The problem at this site on an EthD family reductase from Chloroflexota was one of mixed chemistry. Its helices, strands and loops set greasy side chains beside polar and charged ones, and a binder had to bury the former without stranding the latter.

Target: MAGKRFGVVMGASVPGSYFALPEAEREAPGKAFEQLLARYAGKIDFVRRYWTRSFSAEVSDVFVIECDDLMDVHNFNQEFTQLLSAGGDPERFGKDVTIWVGVNPDA

Starting design, a 64-residue minibinder: MTPEEVQRRTREYQEAIAKARREWRESAGKSGKEVKEALNRLNAAERDYLKFLHPVMEEELENQ

This is the structural model for those sequences.
């Protein structure tokens, strides 16, 4: 079965202080993230998501993504980093998104 | 390009990203303009890396 040509493993670091926020304070960022996903539907495929929270010091989530144009993933990651930093505030975000890339041998 | 040259170039790009990421994190508490400029430099370093990798990865896929 043909899939997209490239795989991207993306590690996102959402600080523990975000998860400690009241649920009501997490709703707007969550909605903004869902809107971001919708804007990239068809350009990138979200294949898998893993929680790495307490099992990794560096990232809280790992996503497995597929695409045919690495620039689509770059543009998504740029918007995602901006969203996580609440308008560019590194203290709120805490850590960068990390990316590993590879080819899909089954494409 | 040889696999060894690709690995060397990849390390150079990753080092540039790590430097830009450190500078962005160190911009915490500075003006909003300084933070945004540091973020722009980080984004540019990441973009340069992916632009380098794209044709290399296409060639790898073509050769399988």
């Amino acid at each position: 079965m043909a899939g997209k040509r490239f795989g991207v493993v993306m590690g996102a670091s959402v600080p523990g202080s975000y998860f400690a926020l009241p649920e009501a304070e997490r709703e707007a960022p969550g909605k903004a993230f869902e809107q971001l996903l919708a804007r990239y539907a068809g350009k990138i495929d979200f294949v898998r998501r893993y929680w790495t929270r307490s099992f990794s010091a560096e990232v809280s989530d790992v996503f497995v993504i597929e695409c045919d144009d690495l620039m689509d993933v770059h543009n998504f990651n740029q918007e995602f980093t901006q969203l996580l930093s609440a308008g560019g505030d590194p203290e709120r975000f805490g850590k960068d998104v990390t990316i590993w890339v590879g080819v899909n041998p089954d494409a | 390009m040889t696999p060894e040259e690709v690995q060397r170039r990849t390390r150079e790009y990753q080092e540039a990203i790590a430097k830009a990421r450190r500078e962005w994190r160190e911009s915490a508490g500075k003006s909003g303009k300084e933070v945004k400029e540091a973020l722009n430099r980080l984004n540019a370093a990441e973009r340069d890396y992916l632009k380098f990798l794209h044709p290399v990865m296409e060639e790898e896929l073509e050769n399988q």

All structures and outcomes here came from computational prediction, and real binding may differ. Each step altered the template, meaning the best design so far. The first template was the starting design, which the model could not place on the target with confidence.

Step 1 was L50->F, in the binder's second helix, and the result was expected to be a far stronger binder. The design now had a defined position, with F50 against target L70, V73, H74 and I99. The broad ring probably anchored this largely hydrophobic patch between helix and strand better than leucine could. It became the template.

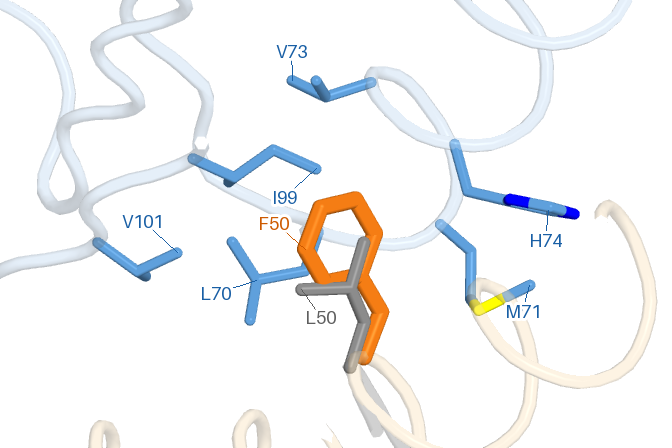
L50->F beside target L70, V73, H74 and I99, with the old side chain gray, the new one orange and target residues blue. Here and below, any dashes link polar atoms that lie close in one sampled model; the text counts only contacts that most of the models share.

Step 2, M57->A in the same helix, gave what was expected to be a weaker binder. Methionine had reached target F6, L70, V101, G102 and V103, whereas alanine touched only F6, probably leaving a hydrophobic space unfilled. Hydrogen bonds from binder R21 and E46 also disappeared. M57 stayed.

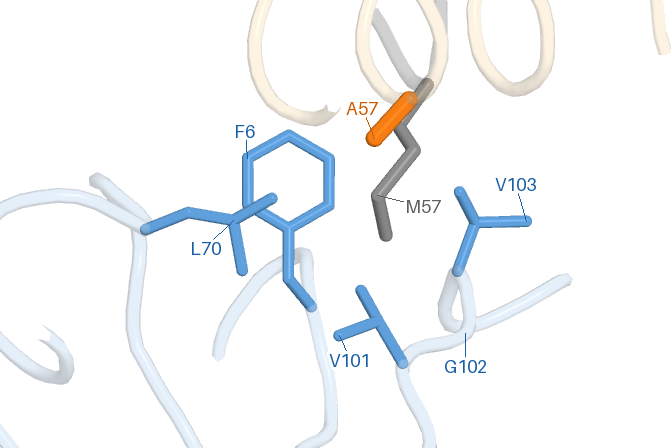
M57->A with target F6, L70 and V101 to V103.

With L39->Q in step 3, the design was expected to bind more weakly. This second-helix leucine had only grazed target T81, Q82 and G88. Glutamine settled against T81, but binder W24 lost its hydrogen bond to the target G88 backbone, suggesting that leucine mattered by supporting its surroundings. The swap was dropped.

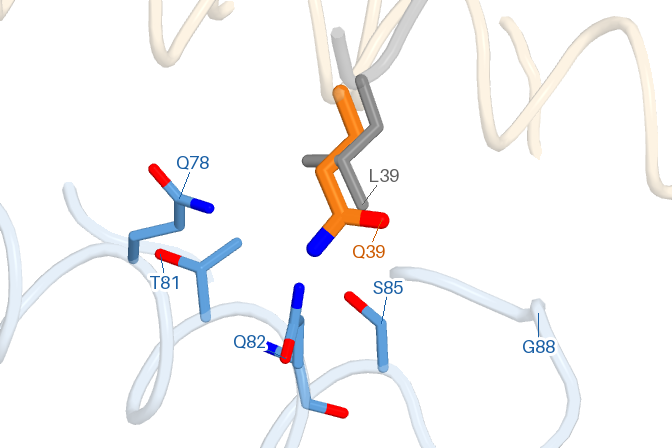
L39->Q near target T81, Q82 and G88.

Step 4 tried M57->S, and a far weaker binder was expected. Methionine's contacts around target F6 and V103 gave way to a complex that could no longer be modelled reliably. Serine is short like alanine but also polar, which likely suited this greasy surface even less. The template stood.

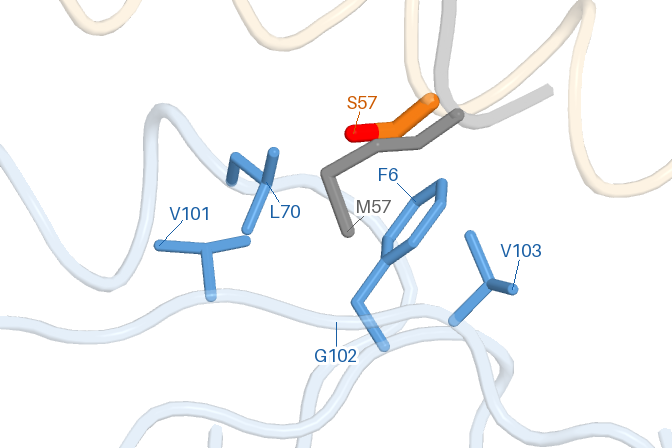
M57->S with target F6, L70 and V101 to V103.

F50->N, in step 5, was expected to make a far weaker binder. Without the ring against target L70, V73, H74 and I99, the binder's placement became uncertain. A small polar amide presumably could not replace that buried surface, and F50 was retained.

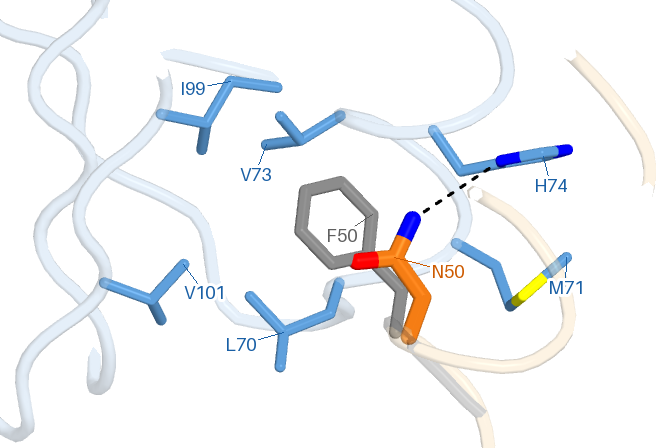
F50->N amid target L70, V73, H74 and I99.

In step 6, E58->D near the end of the second helix left the design an expected weaker binder. Both acids formed a salt bridge with target R5, but binder R21 and R47 lost hydrogen bonds to the target V97 backbone and H74. The shorter aspartate may have shifted the helix to keep its partner. E58 remained.

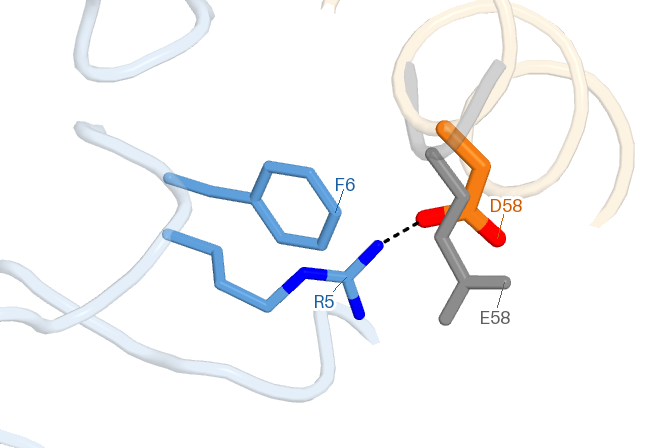
E58->D next to target R5 and F6.

Step 7 made L39->N, for which the expectation was a far weaker binder. Leucine's light contacts were exchanged for equally light ones with target T81 and S85, while binder W24 lost both its contact with S85 and its bond to the G88 backbone. Both amides had thus disturbed W24, hinting that it needed a nonpolar residue here. Leucine stayed.

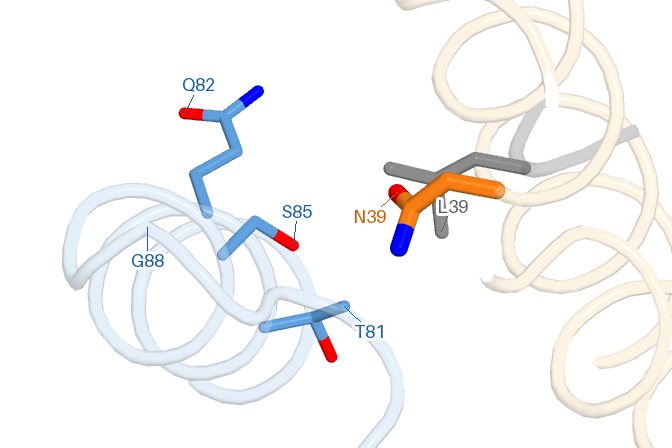
L39->N near target T81, Q82, S85 and G88.

Step 8 brought H54->T in the second helix, and this design was expected to be a stronger binder. Histidine had rested against target F6 and D69, while threonine merely brushed L70. Elsewhere, binder F50 reached target M71 and binder R25 paired with target D96, although R21 lost a hydrogen bond and R47 left M71. The smaller side chain perhaps let the binder seat better. T54 entered the template.

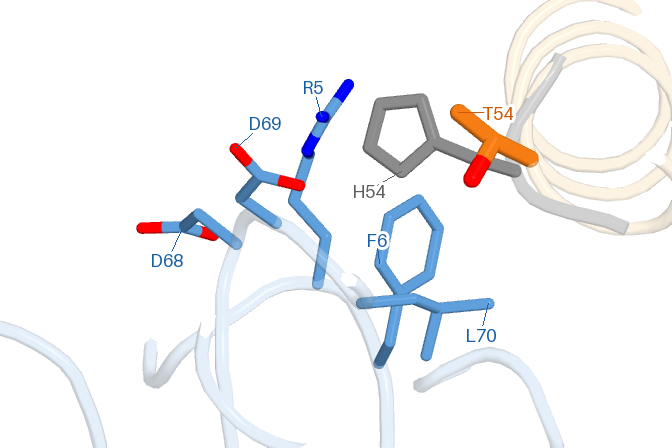
H54->T with target F6, D69 and L70.

After E46->W in step 9, a weaker binder was expected. Glutamate, midway along the second helix, had hydrogen-bonded to target H74 and N77. Tryptophan gave these up to touch target I99, and binder W24 lost contact with target G88 and F93. The added hydrophobic contact apparently did not repay those losses, and the swap was discarded.

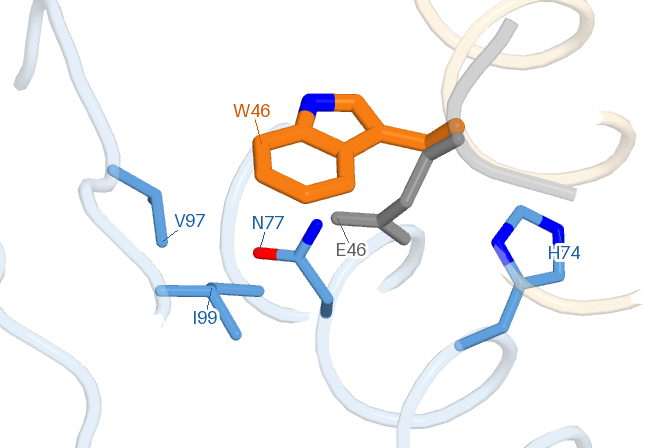
E46->W among target H74, N77 and I99.

Step 10 put W24->M into the first helix, giving a design expected to bind far more weakly. Tryptophan had spanned target T81, S85, G88, P90 and F93 and hydrogen-bonded to the G88 backbone. Methionine retained only F93. The indole's breadth and its NH donor both seemed to suit this junction of helix and loop, and W24 stayed.

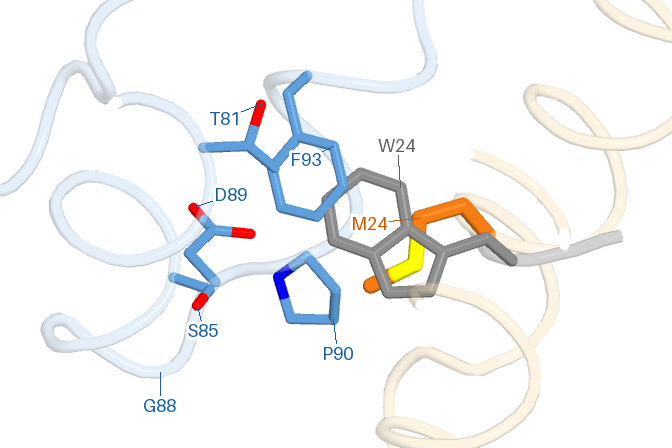
W24->M against target T81, S85, G88, P90 and F93.

E46->R followed in step 11 and was expected to yield a weaker binder. Arginine hydrogen-bonded to target T81 instead of H74 and N77, and binder W24 again lost its hold on target G88 and F93. Both replacements were larger than glutamate and lacked its carboxylate, so size or chemistry could have been responsible. E46 was kept.

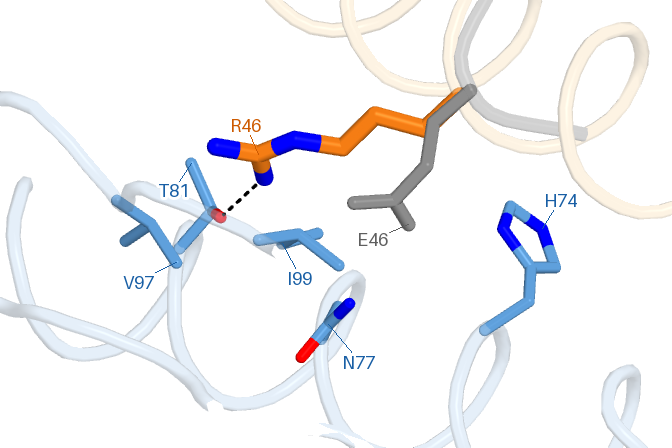
E46->R among target H74, N77 and T81.

The product of step 12, L61->Y near the binder's C-terminus, was expected to be a weaker binder. Leucine had lain against target R5, F6 and V103. Tyrosine left F6 and gained a hydrogen bond to the target A107 backbone, while binder E46 and F50 lost contact with target H74 and M71, respectively. The bulkier ring may have displaced the helix. L61 remained.

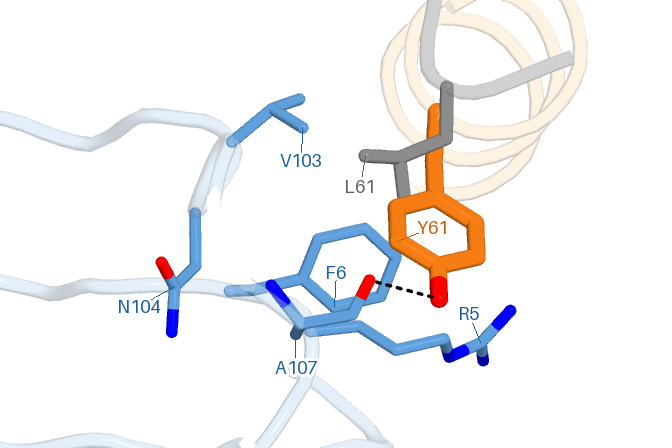
L61->Y with target R5, F6, V103 and A107.

For R47->N, in the second helix, step 13 returned an expected far weaker binder. Either residue touched target H74, but with asparagine the neighboring binder E46 lost its bond to H74, and W24 slipped from target G88. Arginine may have helped organize this polar cluster, though the contacts did not fully explain so large an effect. R47 stayed.

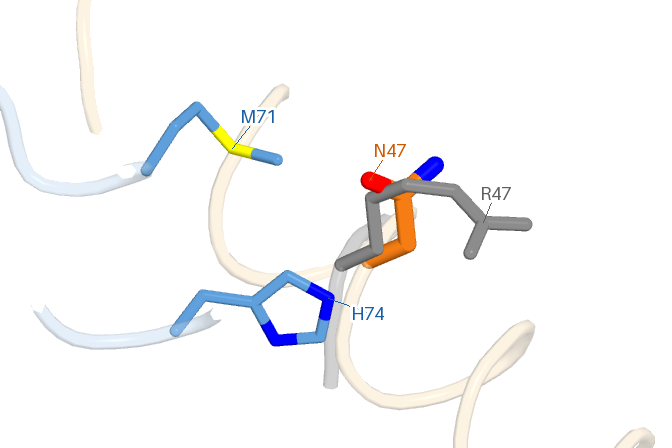
R47->N beside target M71 and H74.

Step 14 introduced M57->L, and a stronger binder was expected. Leucine kept target F6, V101 and V103 and exchanged G102 for L70, although binder W24 lost contact with target F93. Read alongside alanine and serine, this suggested a need for hydrophobic bulk, which the branched, less flexible leucine supplied well. L57 was carried forward.

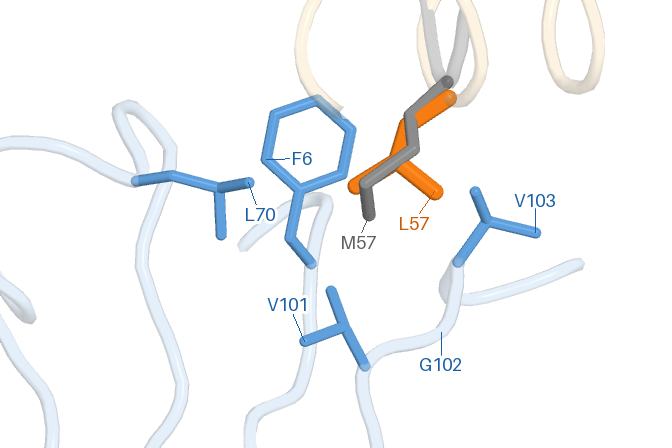
M57->L with target F6, L70 and V101 to V103.

Step 15 combined R25->H/V35->Q, one in each helix, and the pair was expected to make a stronger binder. Arginine had bonded to the target K95 backbone and paired with D96. Histidine instead bonded to the backbone of P90 and G94 and lay against P90 and K95. Glutamine rested on target P90, which valine had only skimmed, and binder W24 regained target F93. A closer fit to this loop was a plausible cause, but neither swap could be credited alone. Both joined the template.

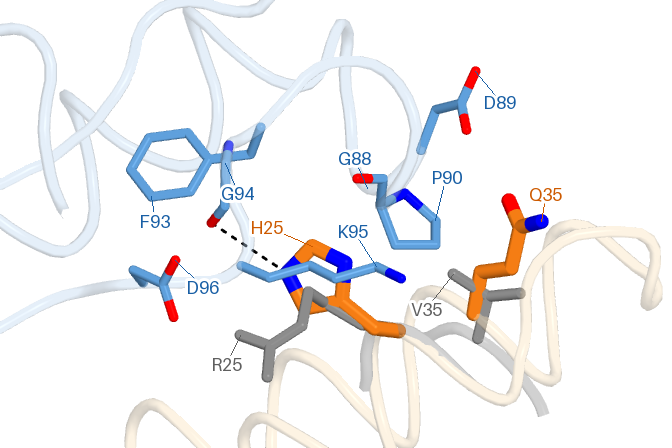
R25->H/V35->Q along the target loop containing G88, P90, G94, K95 and D96.

With N43->I/K51->R in the second helix, step 16 was expected to bind about as well as the template. Isoleucine met target Q78 as asparagine had, and arginine met target M71 as lysine had. The unchanged partners suggested some tolerance at these positions, though opposing effects could have cancelled. Neither swap was adopted.

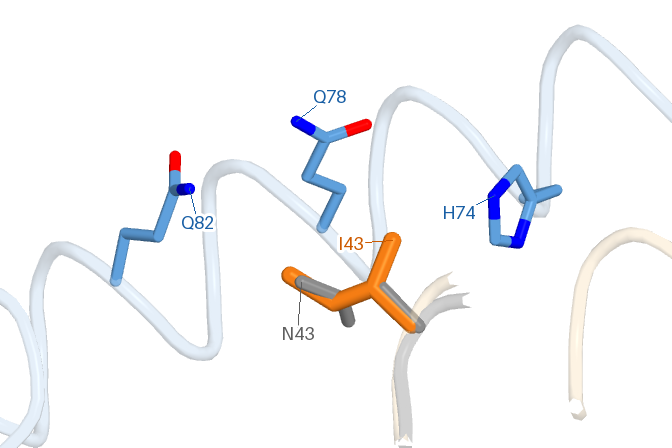
N43->I near target H74, Q78 and Q82.

The best design was therefore that of step 15, carrying R25->H/V35->Q/L50->F/H54->T/M57->L. It had a confidently modelled interface and was expected to be a far stronger binder than the start.

Final design: MTPEEVQRRTREYQEAIAKARREWHESAGKSGKEQKEALNRLNAAERDYFKFLTPVLEEELENQ

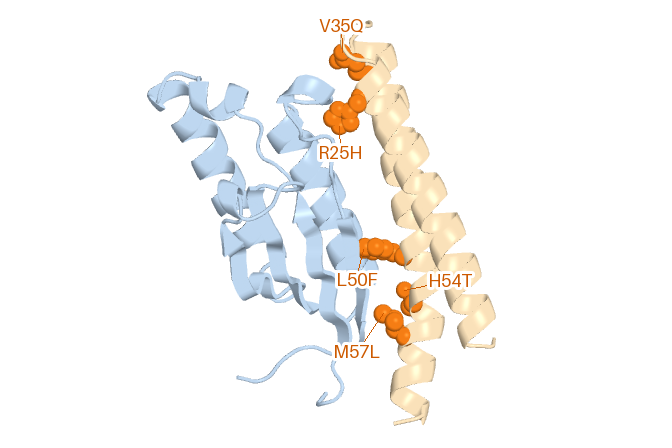
The final complex, with the target pale blue, the binder pale orange and side chains that differ from the start as orange spheres.

The predictions favored hydrophobic anchors in separate places: an aromatic ring at binder position 50 against target L70, V73 and I99, leucines at 57 and 61 over target F6 and V103, and tryptophan at 24 against the target loop around G88 and P90. Among the polar positions, they favored binder E46 and R47 at target H74, N77 and Q78, and the longer acid, E58, at target R5. Binder H25 and Q35 were favored as a pair at the loop, as were threonine over histidine at 54 and nonpolar leucine at 39, despite their sparse contacts.

The predictions disfavored small or polar replacements for the anchors, amides at 39 or 47, and bulkier residues at 46 or 61. A new contact was generally not worth having when it cost the hold of binder W24 on the loop or of binder E46 on target H74.